Target, DNA-N1-methyladenine dioxygenase from Actinomycetota (possibly one domain of it): MTDAVPPATAAGRAGGPAAPPDAGASLSPGVGMVDPAARSERIWLDERSWVDVTRGWLRGADELHEAMRSGLPWRQGAMWRYERQVTEPRLTAWVPRGAPVPFPALLEAYRTLRRVYGVEFDGFGMSLYRDGSDGVGFHRDREMRWLDDTIIAILTLGARRPFLVKSRHLPPGRRLLNDPQAPGGRDLSPAGGDLIVLGGRAQADWLHAVPRVQGHVGARISVQWRWTSRAGRPEQGPGYGAARHFDR

Starting design, a 92-residue minibinder: MRRYSNKKYEYDIDEEVIEFMQKFLHVVKKDGLKTPEEMEKAIKEIMKKEDPSDEAVLVFKEFFKRLKKHKGELTLEVLYDIFEEAYFKISF

This is the structural model for those sequences.
């Protein structure tokens, strides 16, 4: 998946030559502000896994989306598929450790998330789905390594896209696979400005995806903040580098 | 890579299932595995370590069933093809 970015603070910037102007420095005051009236709904996926969905969490989301889409240094990575490298079907951007948060709205969002969920998030990542041909298959954010008790906050900007969740554990007597309408599956359908927070055992027992979509659809950015309790055994093997993200 | 489509979505193969397949292929290459029996042992060892989803378990059971029936050499390309057939049988 994407490499994690450590928690950004304005005070944590390392020394060096004067940095070029930040892409987000010109945003209007009040753009990208958490809406205090936005209502959160907790959905229990099972006894120990939950999702909080907050529609309209960030006001001014469309202007922020355009500023981020046009202003960040989006890169397309590569991944191994069957002995060859193929391009990842999405772009990512990251902020170096110690660099300033590129947009004031993201700092406000972080502070709000820290207050509401009571954890210090370890960093954040940003993904751009340019159109319907970009996506990510069902996965877990294994780069965190400890998946038994996690919180992952996901802010959506831009186009509404499906956000699918499904259980890793089949109910007795069922073939529940890639059917979001089957028991234990659903589409959270975030629009721009919506917040999804996956918690509890959501990374241990559930998978999530942003499927590709047929037809015309605009660009979507996700901003993700991640925290793990480090409870349980860490994921082993040479996975997508979850240990490096959380060893810092 | 083959995808399943419906009116709204195109589904990629689950990342976890692809990761298991890639780990398996790495072992096939590294250890020079040739027979279905050798390959089944390798898959089982990977599954013990990785805590697979129930879907991944079912996909690899179907994969091995098809692997045993295959006539001819088990090249990496053949293994890819059998895997995709198994995945689509189980997941769609």
């Amino acid at each position: 998946m994407t490499d994690a970015v450590p928690p950004a603070t304005a005070a944590g910037r390392a020394g060096g030559p004067a940095a070029p102007p930040d892409a987000g420095a010109s945003l209007s005051p009040g753009v990208g502000m958490v809406d205090p009236a936005a209502r959160s709904e907790r959905i229990w996926l099972d006894e120990r896994s939950w999702v909080d969905v907050t529609r309209g969490w960030l006001r001014g989301a469309d202007e922020l989306h355009e500023a981020m889409r046009s202003g960040l240094p989006w890169r397309q990575g590569a991944m191994w598929r069957y002995e060859r490298q193929v391009t990842e079907p999405r772009l990512t951007a990251w902020v170096p450790r110690g660099a300033p948060v590129p947009f004031p709205a993201l700092l406000e969002a972080y502070r709000t998330l820290r207050r509401v969920y009571g954890v210090e998030f370890d960093g954040f990542g940003m993904s751009l789905y340019r159109d319907g041909s970009d996506g990510v298959g069902f996965h877990r954010d294994r780069e965190m390594r400890w998946l038994d008790d996690t919180i992952i906050a996901i802010l959506t900007l831009g186009a509404r896209r499906p956000f699918l969740v499904k259980s890793r554990h089949l109910p007795p007597g069922r073939r529940l696979l890639n059917d979001p309408q089957a028991p234990g599956g659903r589409d959270l359908s975030p629009a721009g400005g919506d917040l999804i927070v996956l918690g509890g055992r959501a990374q241990a027992d559930w998978l999530h995806a942003v499927p590709r979509v047929q037809g015309h659809v605009g660009a979507r950015i996700s901003v993700q903040w991640r925290w793990t309790s480090r409870a349980g055994r860490p994921e082993q093997g040479p996975g997508y580098g979850a240990a490096r993200h959380f060893d810092r | 890579m083959r995808r399943y489509s419906n009116k709204k979505y195109e589904y990629d193969i689950d990342e976890e299932v692809i990761e298991f397949m890639q780990k398996f292929l790495h072992v096939v290459k590294k250890d020079g595995l040739k027979t279905p029996e050798e390959m089944e042992k390798a898959i089982k060892e990977i599954m013990k370590k990785e805590d697979p989803s129930d879907e991944a378990v079912l996909v690899f059971k179907e994969f091995f069933k098809r692997l045993k029936k295959h006539k001819g050499e088990l090249t990496l390309e053949v293994l890819y093809d059998i895997f995709e057939e198994a995945y689509f049988k189980i997941s769609f």

The target site was rich in positive side chains, including Arg81, Arg140, Arg142, Lys166, Arg168 and Arg212, with packing surfaces at Tyr82, Phe138 and Leu164. The binder met it mainly through its N-terminal loop, helix 1, the start of helix 3 and helix 4. All structures and binding outcomes were computed, not measured.

## Variant 1

With E19Q, D51M and E55P, the binder's engagement with the target was predicted to be greatly impaired. The three acids had formed salt bridges with target Arg142, Arg168 and Lys166, respectively. No reliable pose emerged; the lost charges, or a proline disturbing helix 3, may have been responsible.

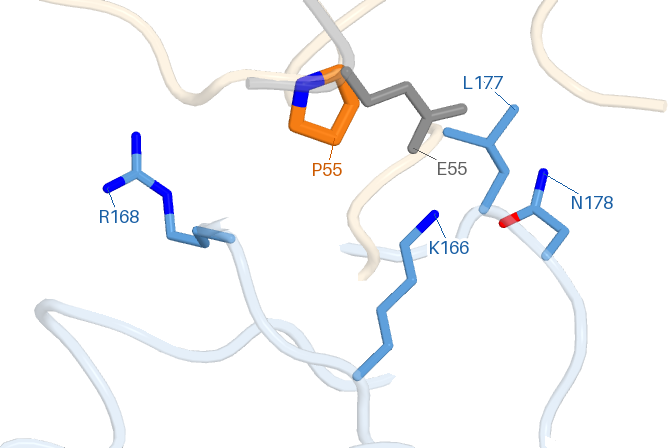
E55P laid onto the earlier pose near target Lys166 and Arg168, with the old side chain gray, the new one orange and target residues blue. The close-ups each come from a single predicted structure, whose polar contacts are dashed; the text follows the consensus of the predictions, so the two can differ.

## Variant 2

Carrying R3L, Q22R and L76I, the binder had weaker predicted binding than the starting design. Binder Arg22 in helix 1 packed against target Trp80, but position 76 left target Glu83, and helix 1 lost its salt bridges to target Arg140 and Arg142. A positive charge near target Arg81 was plausibly unfavorable.

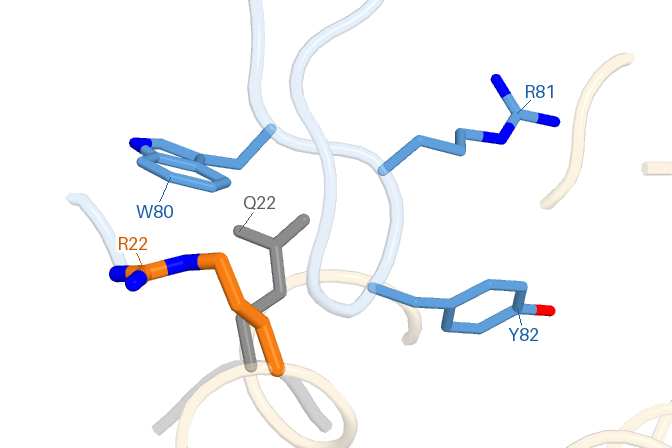
Q22R beside target Trp80, Arg81 and Tyr82.

## Variant 3

Under R3E, E10R and K23E, predicted affinity held about steady, and the changes were not kept. Repulsions from binder positions 3 and 23 disappeared, and binder Arg10 retained the backbone hydrogen bond to target Arg212. Neither new glutamate formed a salt bridge, however, and binder Glu50 lost its own to target Arg142, perhaps offsetting any gain.

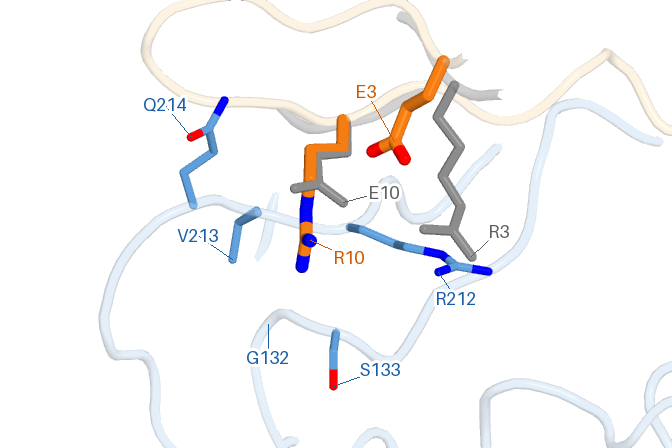
E10R and R3E with target Arg212, Val213 and Gln214.

## Variant 4

Engineered into the starting design, D12E, D14Y and Y87F sharply loosened modelled binding, leaving no dependable pose. In the binder's loop, Asp12 had paired with target Arg212 and Asp14 with target Lys166, while binder Tyr87 had hydrogen-bonded to target Asn178. Trading charge for bulk at position 14 and removing the hydroxyl at 87 were both plausible costs.

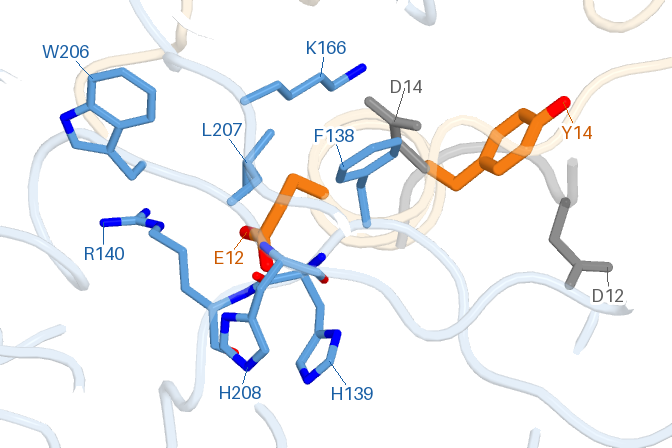
D14Y and D12E laid onto the earlier pose near target Phe138, Lys166 and Leu207.

## Variant 5

The D12N, E16M and I90L variant's predicted affinity sank below that of the starting design. Neutralizing the two acids removed salt bridges to target Arg212, Arg140 and Arg168. The binder shifted, and its new contacts, including those of Leu90 with target Leu177, apparently did not compensate.

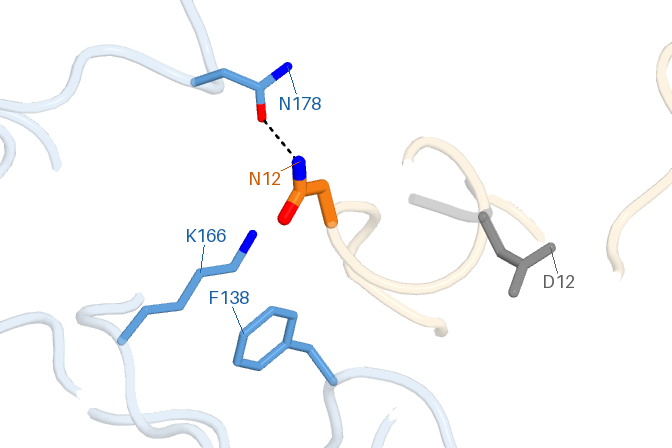
D12N near target Phe138, Lys166 and Asn178, with the old binder laid onto the new pose.

## Variant 6

For K7R, I90T and F92M, the computed verdict was destabilizing for binding. Binder position 7 remained peripheral. Binder Thr90 touched target Leu177 in place of a backbone hydrogen bond to target Arg175, and binder Met92 lost the packing that phenylalanine had made against target Asn178, suggesting a less secure C-terminus.

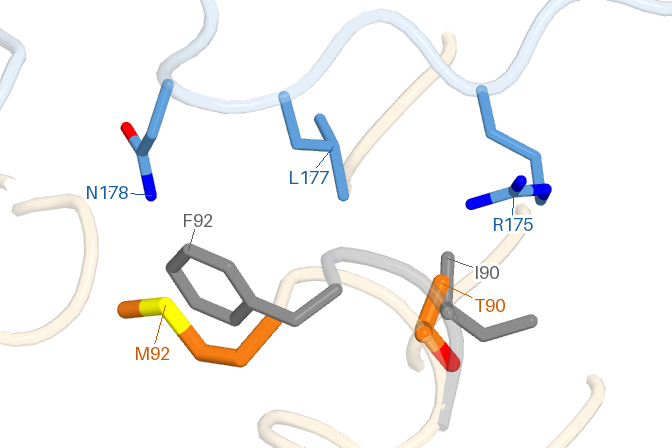
I90T and F92M with target Arg175, Leu177 and Asn178.

## Variant 7

When the binder took on K7L, E10Y and Q22V, its predicted engagement was severely impaired. The pose moved, binder position 10 lost its backbone bond to target Arg212, and binder Tyr9 left target Leu164 and Pro211. Displacement of this loop probably outweighed the new packing by binder Leu7 and Val22.

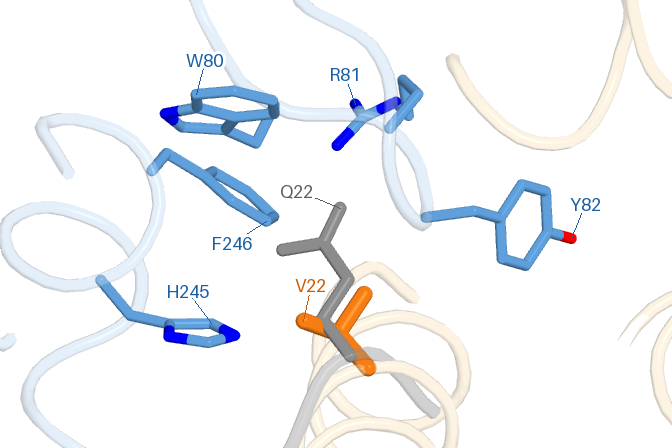
Q22V with target Trp80, Arg81, Tyr82 and Phe246.

## Variant 8

With D54E, E84Q and F92L, the binder was impaired in modelled binding. Binder Glu54 in helix 3 lost the hydrogen bond to the backbone of target Leu170, which may require aspartate's shorter reach. In the shifted pose, binder positions 11, 87 and 92 also lost their contacts with target Asn178.

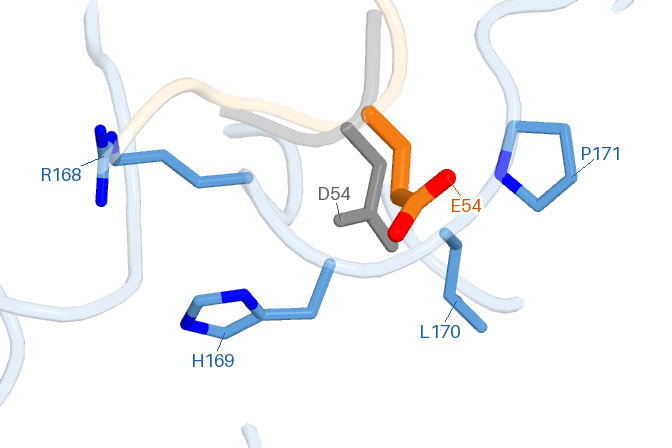
D54E beside target Arg168, His169 and Leu170.

## Variant 9

Under R3T, Y9K and E15I, predicted affinity fell steeply. Binder Tyr9 had covered target Pro162, Leu164, Pro180 and Pro211 and hydrogen-bonded to target Asp187; lysine made no lasting contact. Binder Ile15 kept the backbone bond to target Phe138 but could not pair with target Arg81. Either loss could have contributed to the accompanying change of pose.

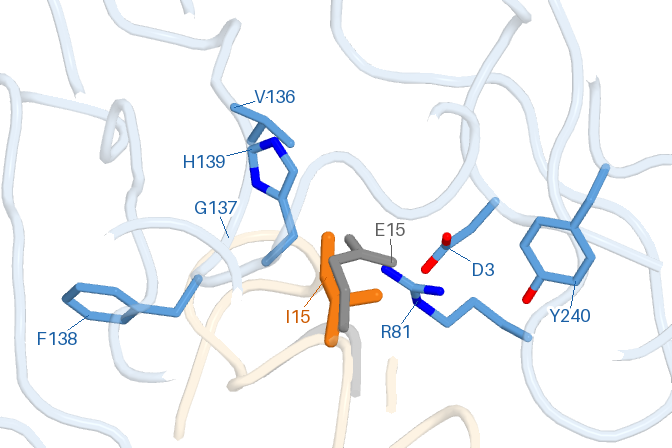
E15I with target Arg81, Gly137, Phe138 and His139.

## Variant 10

Introduced together, K7L, D12A and S53L greatly loosened predicted binding. Binder Leu53 still lay against target Arg168, but binder Ala12 exchanged the salt bridge to target Arg212 for packing against target Phe138 as the pose moved. As in variant 5, this suggested that the aspartate helped position the loop.

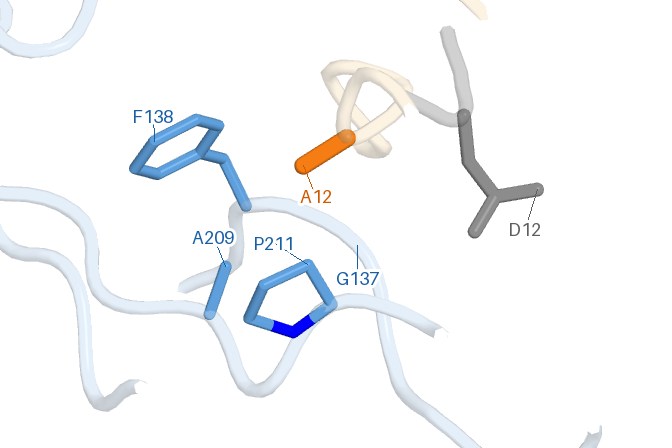
D12A near target Gly137 and Phe138, with the old binder laid onto the new pose.

## Variant 11

The R3S, E50L and K89A variant's computed affinity dropped below that of the starting design. Binder Leu50 in helix 2 gave up the salt bridge to target Arg142, and binder Ser3 only grazed target Arg212. These losses may have outweighed the relief of charge repulsion at position 3.

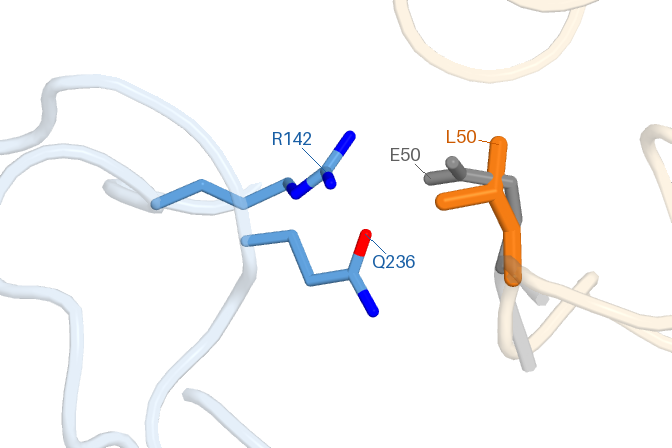
E50L with target Arg142 and Gln236.

## Variant 12

E19S, E84R and F92M were together predicted to destabilize binding. Binder Ser19, short and neutral, lost the salt bridge to target Arg142. Binder Met92 only brushed target Asn178, and binder Tyr87 lost its hydrogen bond there, so either region could have carried the cost.

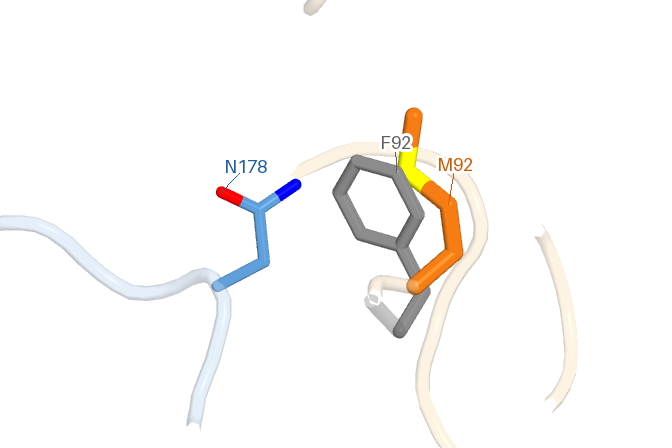
F92M beside target Asn178.

## Variant 13

Once the binder took on E10I, E19Y and Q22D, its predicted engagement was enhanced, making this the best design so far. Binder Ile10 kept the backbone bond to target Arg212 and added packing along target Arg212, Val213 and Gln214. Binder Asp22, replacing a largely idle glutamine, formed a salt bridge with target Arg81 and a hydrogen bond to the backbone of target Tyr82.

Binder Tyr19 rested against target Arg142, which now paired with binder Glu16. The added contacts at positions 10 and 22 were plausible sources of the gain, although neither was isolated. All three changes were carried forward.

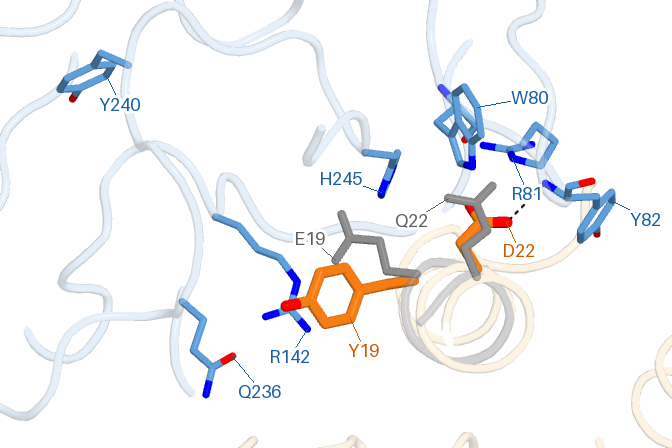
Q22D and E19Y with target Arg81, Tyr82 and Arg142.

## Variant 14

Carrying S5K, Y19E and E55D, the binder was predicted to bind more weakly than variant 13. Binder Glu19 regained target Arg142, but binder Glu16 lost it and binder Lys23 again sat unfavorably close to it. The shorter binder Asp55 still paired with target Lys166 but no longer packed against target Leu176, a possible cost.

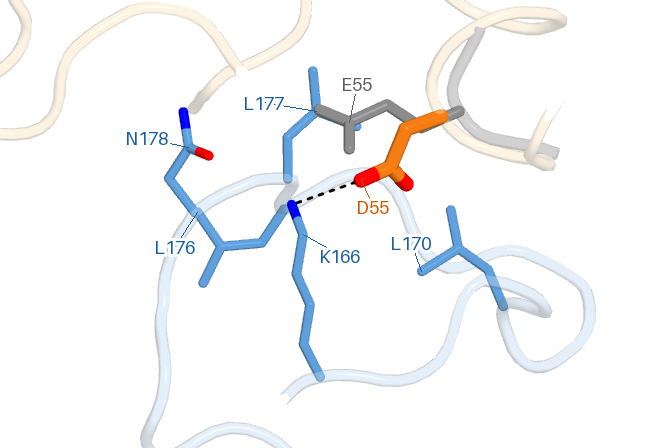
E55D with target Lys166 and Leu176.

## Variant 15

Under I10V, D14W and E55T, predicted affinity fell far below that of variant 13, and the binder could not be placed reliably. Both acids that had paired with target Lys166 were gone. As in variant 4, a large aromatic at binder position 14 may also have fitted poorly beside target Phe138.

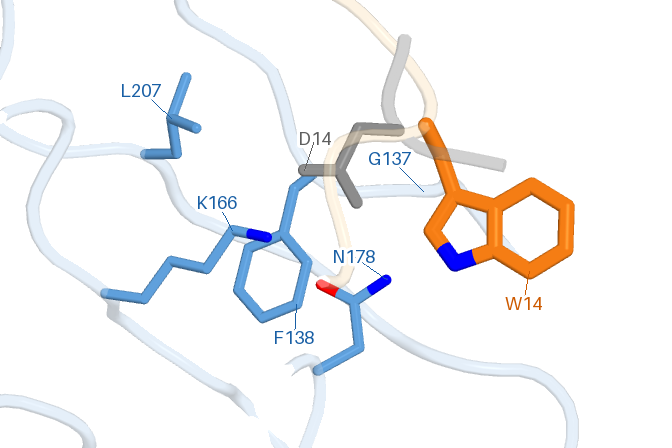
D14W laid onto the earlier pose near target Phe138, Lys166 and Asn178.

## Variant 16

Engineered into the best design so far, Y9T, E55K and S91N loosened modelled binding. Binder Lys55 faced target Lys166 with a like charge, and binder Thr9 left the nonpolar patch. The binder repositioned, its Tyr4 reaching target Pro162 and Pro211 while its Ile10 lost target Arg212, apparently a poor exchange.

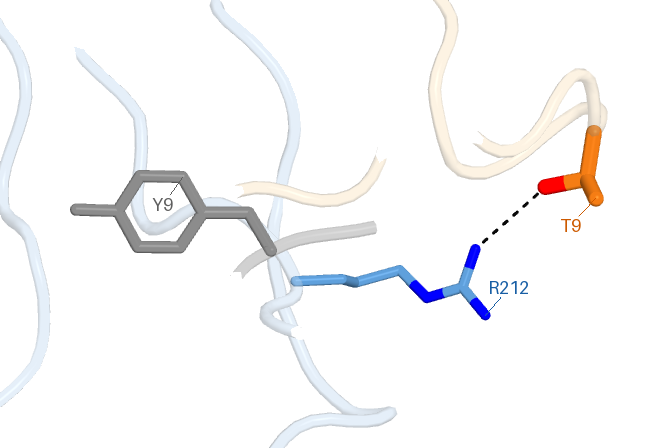
Y9T near target Arg212, with the old binder laid onto the new pose.

## Variant 17

The K7G, Y19E and Y80E variant's predicted affinity rose above that of variant 13, and all three changes were kept. Binder Glu19 restored the salt bridge to target Arg142, binder Glu80 in helix 4 still packed against target Tyr82, and binder Gly7 hardly met the target.

Binder Met1, Arg3 and Tyr11 gained packing, perhaps because glycine let the loop settle, and the added negative charge may have suited the basic site. Y19E had also appeared in variant 14, so it could not be credited alone.

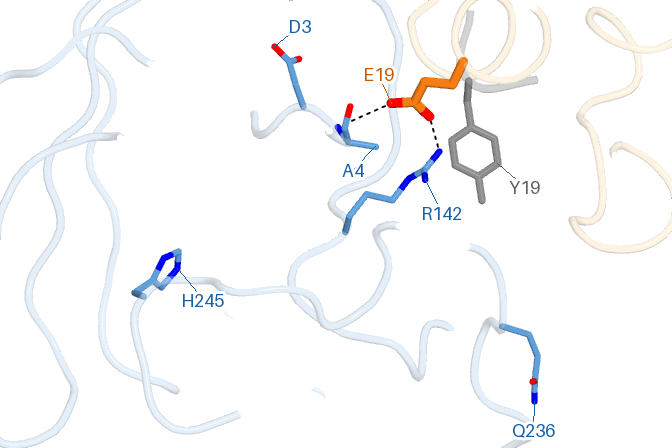
Y19E with target Arg142 and Gln236.

## Variant 18

For Y9R, E16D and E50Y, the computed verdict was roughly neutral relative to variant 17, and the changes were not kept. Binder Arg9 covered less of the nonpolar patch but stayed on target Pro162 and formed a possibly compensating salt bridge with target Asp187. Binder Asp16 still paired with target Arg140 and Arg168, while binder Tyr50 made little contact.

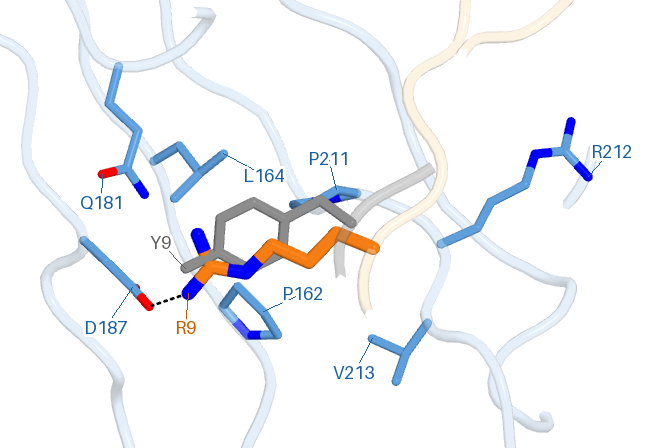
Y9R with target Pro162, Leu164 and Asp187.

## Final design

Variant 17 was the best overall, with predicted binding far better than at the start. Its net changes were K7G, E10I, Q22D and Y80E, position 19 having returned to glutamate.

Final sequence: MRRYSNGKYIYDIDEEVIEFMDKFLHVVKKDGLKTPEEMEKAIKEIMKKEDPSDEAVLVFKEFFKRLKKHKGELTLEVLEDIFEEAYFKISF

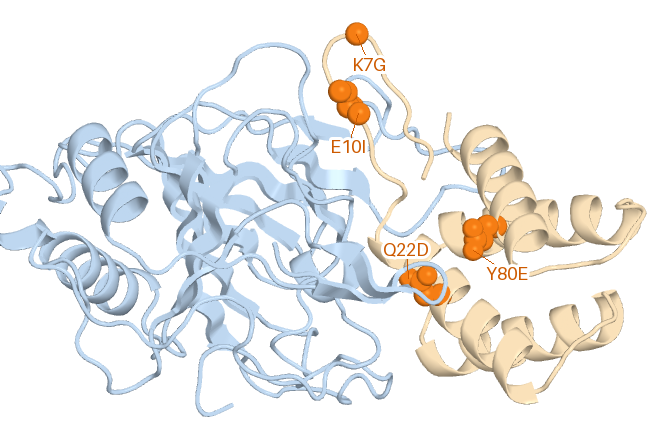
The final complex, with the target pale blue, the binder pale orange and side chains that differ from the start as orange spheres.

## What the target wants

Because changes were always combined, preferences at single positions remained inferences. The predictions favored binder acids placed against the target's positive residues: Asp12 against target Arg212, Asp14 and Glu55 against target Lys166, Glu15 and Asp22 against target Arg81, and either acid at position 16 against target Arg140 and Arg168. Binder position 19 could meet target Arg142 with glutamate or tyrosine.

They also favored a well-seated binder loop. Tyr9 covered the patch around target Leu164, with arginine tolerated in its place, and binder Ile10 added packing to a backbone bond with target Arg212. Farther along, the favored designs kept binder Asp54 against target Leu170, and binder Tyr87 and Phe92 against target Asn178.

Binder changes to avoid, on these predictions, included bulky aromatics at position 14, lysine or threonine at 9, arginine or valine at 22, and replacement of Asp12, Glu55 or Phe92. Every variant that shifted the pose had weaker predicted binding, so the predictions favored adding contacts within the existing arrangement.